# Side-chain swaps in a minibinder against HdeB

The target is the acid stress chaperone HdeB from Hyphomicrobiales. Its binding site is a largely hydrophobic helical surface, bordered by loops and charged residues.

Target sequence: MKKIALALACAFVPLPAFADQIDLSTMTCAEFLQSDKTEMMLTLAWLDAYYKDVDAPPVIDTDKFVANAGKLGDYCAANPTIGLITATDELFGE

Starting 94-residue minibinder: STEEGGRAFLEGTELIRDDVNAGIEGFKRLVSRIDNGELTREEAEAEIEKLAEAHRQIVERNRDKLTEPQRNELQIFFQKLIFLLELLVEKVFN

Here is the predicted structure of the unmutated complex.
């Protein structure tokens, strides 16, 4: 419900800005798991930043970052055809 | 809230998109150099520190364009990239 109200205010979620202009909105979990190391690292950092609580301390929580990366990896291994953004929203969205 | 954090990150990225892309490109190049065996451990650690400083300068030189939440989210995003590089160094050299 909160996400729906905010979606109306924003119209759409801006796509991540990468030098290669990779479009995460169309990436599947399978594609994420098969991406090269560099792309995977960037994707994880971008998704974690997107879902970070603005009230959290302005320092990295490395234990939480690693734990969330693991959750996403496990979810994607079990659900390879699910869109990556959908998977992330399911796991870390409100 | 996570919605506010995600919005601050995306808005900050769009406000200084070219600089953020440059910071990401520096990260991608350094991953490649480490993976390809182009650097000793000491050289890789030095390059990571230079990149971390370059990332900090991206945020500082754009201070007037960004709100405090936007600066915080971008700083944390870059810190995640640095953390991932540090993990890569440990994997490659240990």
């Amino acid at each position: 419900m909160k996400k729906i109200a905010l979606a109306l205010a924003c119209a759409f979620v801006p796509l991540p800005a990468f030098a290669d202009q990779i479009d995460l909105s169309t990436m599947t979990c399978a594609e994420f798991l098969q991406s090269d190391k560099t792309e995977m690292m960037l994707t994880l950092a971008w998704l974690d930043a997107y879902y970070k609580d603005v009230d959290a301390p302005p320092v990295i929580d490395t234990d939480k970052f690693v734990a969330n990366a693991g959750k996403l990896g496990d979810y994607c291994a079990a659900n390879p055809t699910i869109g990556l953004i959908t998977a992330t929203d399911e796991l870390f969205g409100e | 809230s996570t919605e506010e954090g995600g919005r601050a990150f995306l808005e900050g990225t769009e406000l200084i998109r070219d600089d953020v892309n440059a910071g990401i490109e520096g990260f991608k190049r350094l991953v490649s150099r480490i993976d390809n065996g182009e650097l000793t451990r000491e050289e890789a650690e030095a390059e990571i520190e230079k990149l971390a400083e370059a990332h900090r300068q991206i945020v500082e030189r754009n201070r007037d364009k960004l709100t405090e939440p936007q600066r915080n989210e971008l700083q944390i995003f870059f810190q995640k990239l640095i953390f991932l590089l540090e993990l890569l160094v440990e994997k490659v050299f240990n």

The binder's helix 1 lies against target W46 and Y50, helix 2 covers target T38 and L42, and helix 4 spans target A45, I60 and F65. All structures and binding changes here come from computation, and none has been checked by experiment. Each mutant is built on the current lead and compared with it.

## 1. K28W

Binder K28, in helix 2, rests against target T38 and L42. The K28W variant is predicted to bind far worse. It has no reliable bound model, though a rigid indole may fit poorly where a flexible lysine sat.

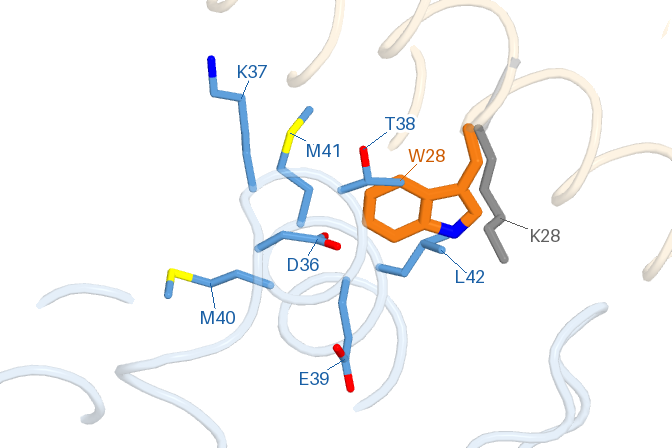
K28W overlaid on the earlier pose, with the old side chain gray, the new one orange, and target residues, including T38 and L42, blue. Throughout, dashed lines are the polar contacts of just the one model drawn; the text goes by what most predictions agree on, which may be fewer bonds.

## 2. K28L

The same lysine beside target T38 and L42 becomes leucine. K28L: a far worse predicted binder. Again the placement is uncertain. Both hydrophobic replacements lose, suggesting that this spot prefers lysine's slender chain and charged tip.

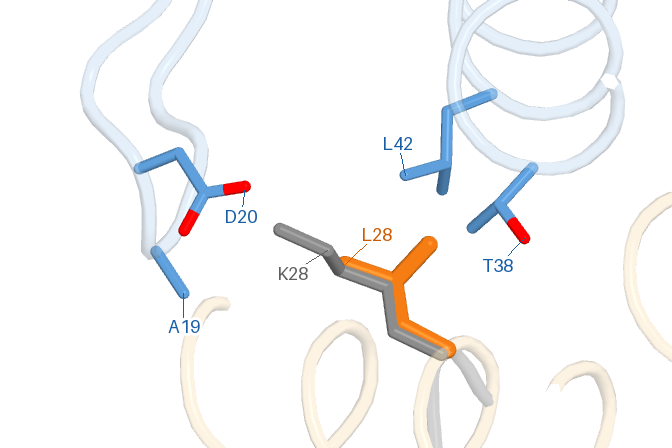
K28L overlaid on the earlier pose, near target T38 and L42.

## 3. N21M

Binder N21, in helix 2, only grazes target A17, F18 and A19. There is reason to expect that N21M leaves binding about the same. Methionine just brushes target P16, so the position is probably too peripheral to matter much. The swap is not kept.

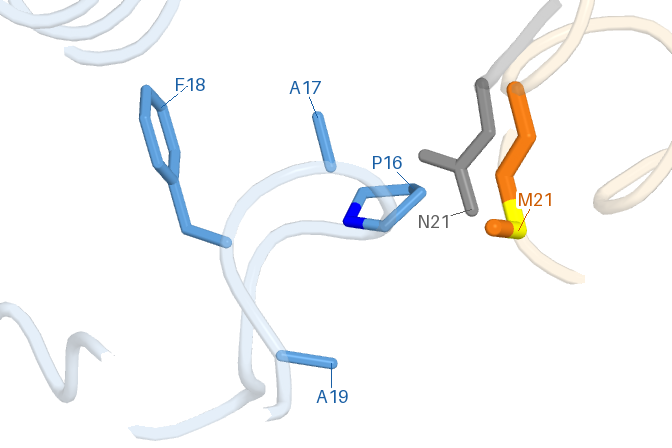
N21M beside target P16, A17, F18 and A19.

## 4. L10Y

Binder L10, in helix 1, sits against target W46 and Y50. With L10Y, predicted affinity stays near that of the current lead. Tyrosine meets target V13 instead, perhaps trading one hydrophobic contact for another, and leucine stays.

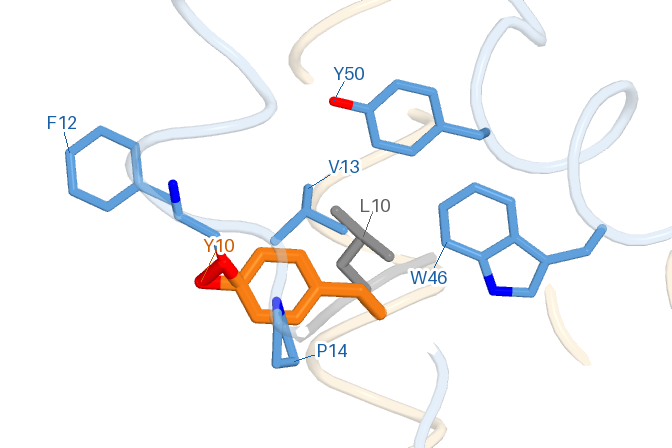
L10Y with target V13, W46 and Y50.

## 5. F77I

Binder F77, in helix 4, covers target A45, W46 and A49. For the F77I variant, the modelled interface is weaker. No dependable bound arrangement emerges, so lost ring packing, with nothing to compensate, is only a possible cause.

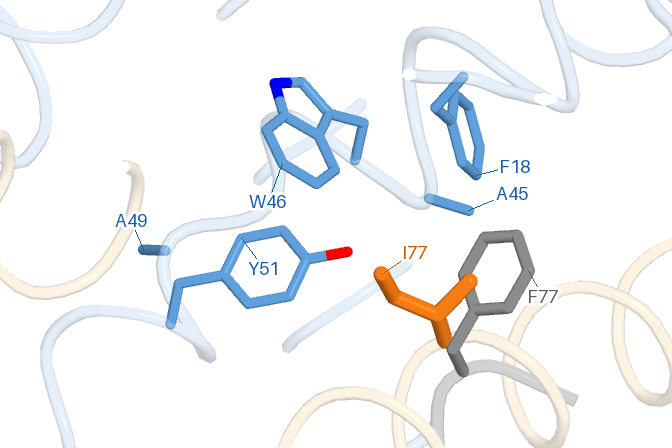
F77I near target A45, W46 and A49.

## 6. F77V and L85H

Two helix 4 residues change: F77, over target A45, W46 and A49, and L85, which scarcely reaches target M41. F77V with L85H: little change in predicted binding, and neither is kept.

Valine retains only target A45, while histidine hydrogen-bonds to target T38 and contacts M41. The binder shifts, losing hydrogen bonds at its N-terminus. The histidine may offset the missing ring, but the effects cannot be separated.

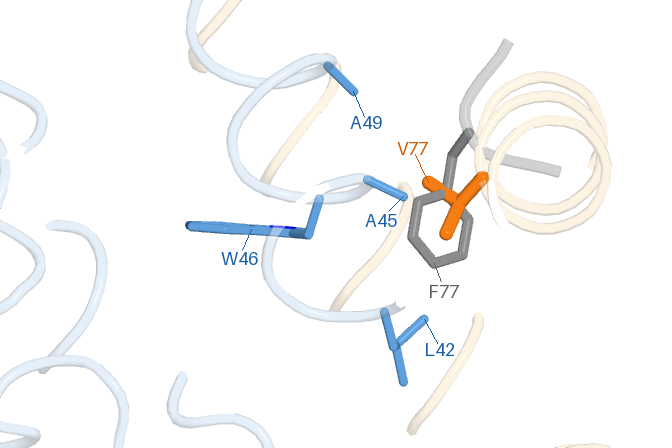
F77V with target L42, A45, W46 and A49.

## 7. S1A and L81A

Binder S1 makes backbone hydrogen bonds with target D53 and V54, while L81, in helix 4, touches target L42. This pair is expected to make binding much weaker. There is no trustworthy pose to inspect. Since alanine keeps the backbone groups, trimming the leucine seems the likelier cause, but neither swap is tested alone.

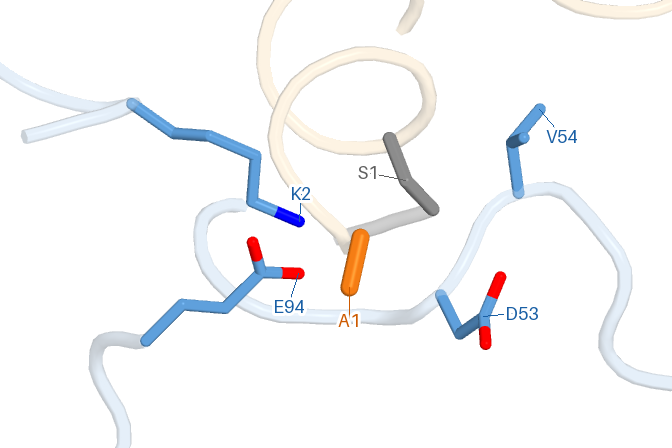
S1A overlaid on the earlier pose, near target D53 and V54.

## 8. D35W and I76K

Binder D35, in helix 2, forms a salt bridge with target K37, and I76, in helix 4, nestles against target K52, P58 and V59. With both swaps, predicted affinity falls below the current lead's. The new contacts are uncertain. Removing the salt bridge could hurt, as could putting a positive charge beside target K52.

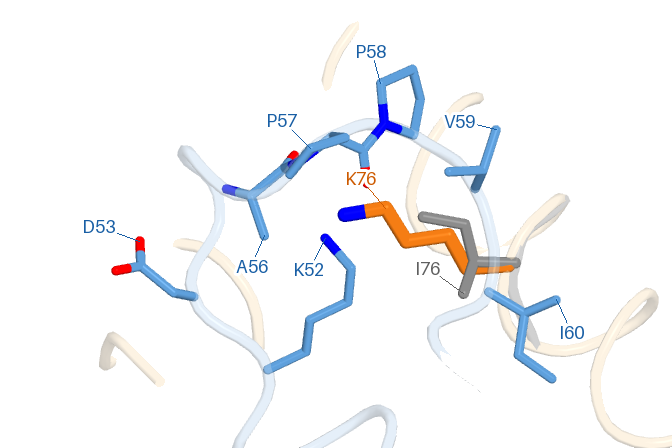
I76K overlaid on the earlier pose, near target K52, P58 and V59.

## 9. E4V and I24M

Binder E4, in helix 1, touches target V54 and lies near the similarly negative D55. Binder I24, in helix 2, contacts target F18 and L42. The double mutant is predicted to bind far better and becomes the current lead.

Valine keeps the contact with target V54 without the charge, and methionine lies against target A17 and L42. Relieved repulsion, more adaptable packing or both could explain the gain, which comes despite binder S1 losing its hydrogen bonds.

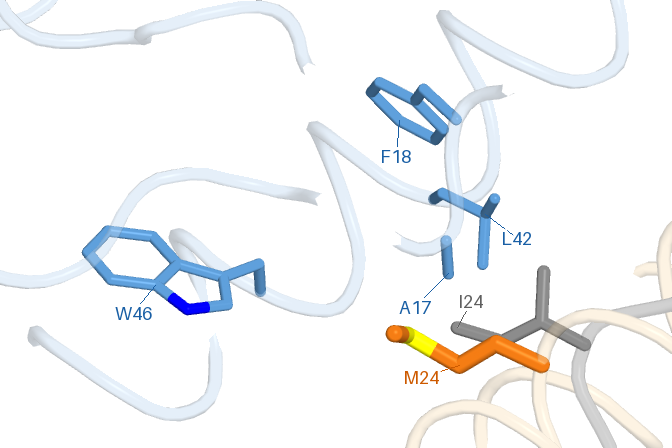
I24M with target A17, F18, L42 and W46.

## 10. F83N

Binder F83, in helix 4, lies against target T62, F65 and V66. F83N: a much weaker binder by prediction. The complex cannot be modelled with confidence, but a small polar amide is probably a poor substitute for a ring on this mostly nonpolar patch.

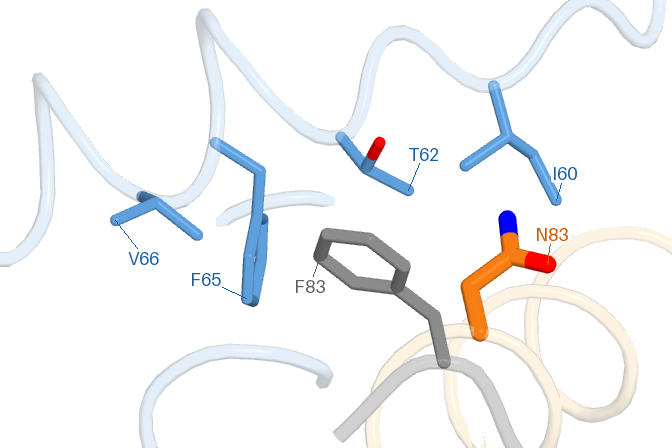
F83N near target I60, T62, F65 and V66.

## 11. K80A

Binder K80, in helix 4, contacts target A45, I60 and F65 and forms a salt bridge with D48. There is reason to expect that K80A makes binding much stronger, and it joins the current lead.

Alanine still touches target A45 and F65. Binder S1 regains its hydrogen bonds, while binder E73 loses its salt bridge with target K52. Burying a long, charged side chain among hydrophobic neighbours plausibly costs more than the ion pair repays.

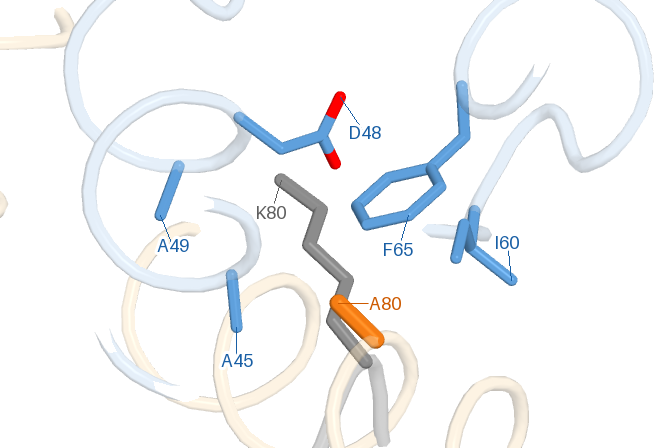
K80A with target A45, D48, I60 and F65.

## 12. R17L and L84F

Binder R17, in helix 2, makes a glancing contact with target D20, and L84, in helix 4, sits against target M41 and F65. With these swaps, computed affinity drops far below the current lead's.

The new leucine meets target L15, and the phenylalanine adds target L44, but binder F83 loses target I60. The larger ring may disturb neighbouring packing, although either swap could be responsible.

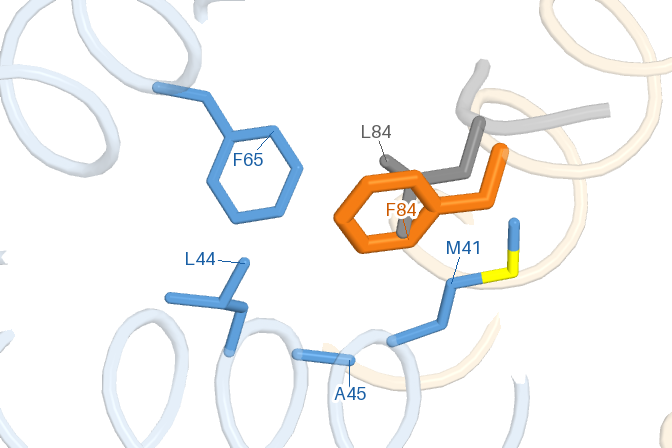
L84F with target M41, L44, A45 and F65.

## 13. G6W

Binder G6, in helix 1, shares a backbone-to-backbone hydrogen bond with target Y50. For the G6W variant, the predicted interface is far weaker. No convincing pose results, and the likely reason is that such a close backbone approach leaves no room for tryptophan.

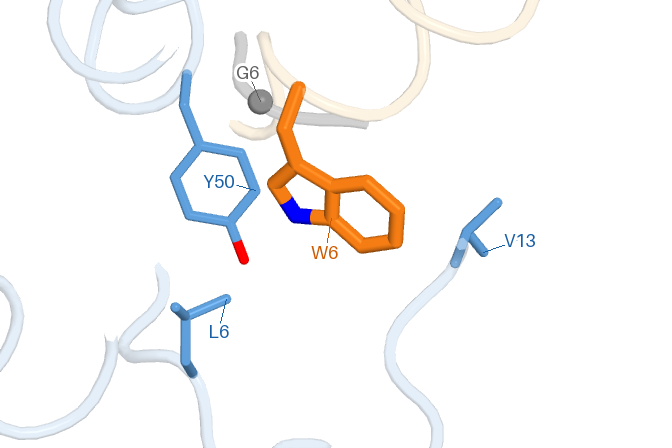
G6W with target L6, V13 and Y50.

## 14. L84H

Binder L84, against target M41 and F65, now changes alone. L84H: a far worse binder in the model. Histidine keeps those partners, adds target L44 and hydrogen-bonds to the target M41 backbone, while binder I76 loses target V59. As with phenylalanine, a ring may fit worse than leucine, and burying a polar one could add to the cost.

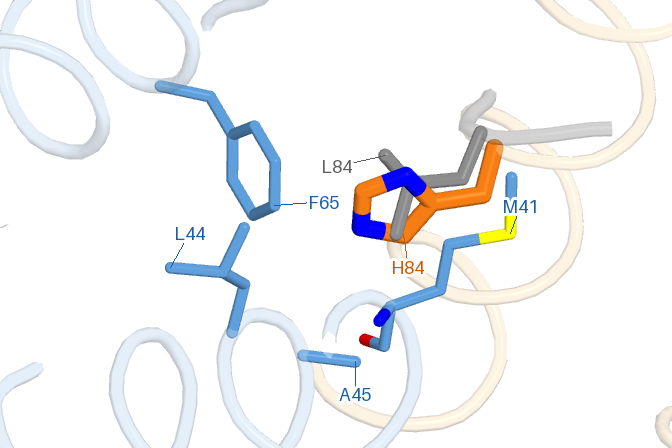
L84H with target M41, L44, A45 and F65.

## 15. F83D

In the current lead, binder F83 covers target I60, T62, F65 and V66. F83D is expected to weaken binding greatly. Aspartate holds on to target I60 alone, and new hydrogen bonds from binder N72 to the backbone of target V54 and A56 apparently cannot compensate. Together with F83N, this suggests that the patch needs a large nonpolar partner.

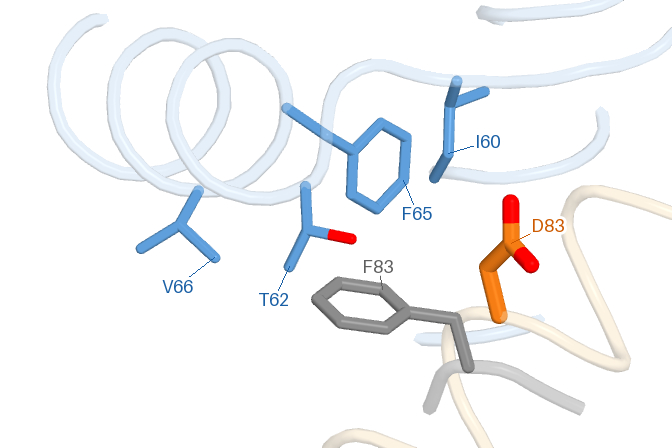
F83D with target I60, T62, F65 and V66.

## 16. T13Q

Binder T13, in helix 1, leans on target W46. With T13Q, predicted affinity improves over the current lead, and the swap is kept. Glutamine hydrogen-bonds to target W46, probably because its longer side chain brings a polar group within reach.

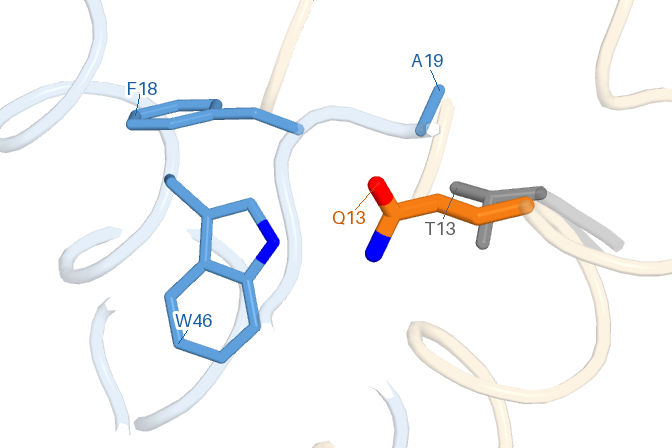
T13Q with target F18, A19 and W46.

## What HdeB wants from a binder

The best design carries E4V, T13Q, I24M and K80A. Its interface is confidently modelled, and it is predicted to bind far better than the start.

Final sequence: STEVGGRAFLEGQELIRDDVNAGMEGFKRLVSRIDNGELTREEAEAEIEKLAEAHRQIVERNRDKLTEPQRNELQIFFQALIFLLELLVEKVFN

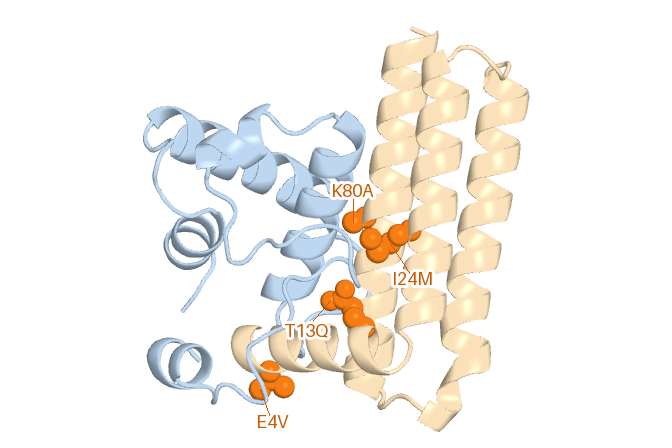
The final complex, with the target pale blue, the binder pale orange and the side chains that differ from the start as orange spheres.

The predictions favor a mostly nonpolar face on binder helix 4: F83 over target I60, F65 and V66, leucine at 84 against target M41, and a small alanine at 80, even at the price of a salt bridge. They also support keeping binder F77 and, less directly, I76 and L81.

On binder helices 1 and 2, they favor glycine at 6, glutamine at 13 to bond with target W46, and lysine at 28. Valine at 4 and methionine at 24 are supported only as a pair. They argue against bulk at binder position 6, hydrophobic replacements at 28, small polar or charged residues at 83, and probably rings at 84, even when those add contacts.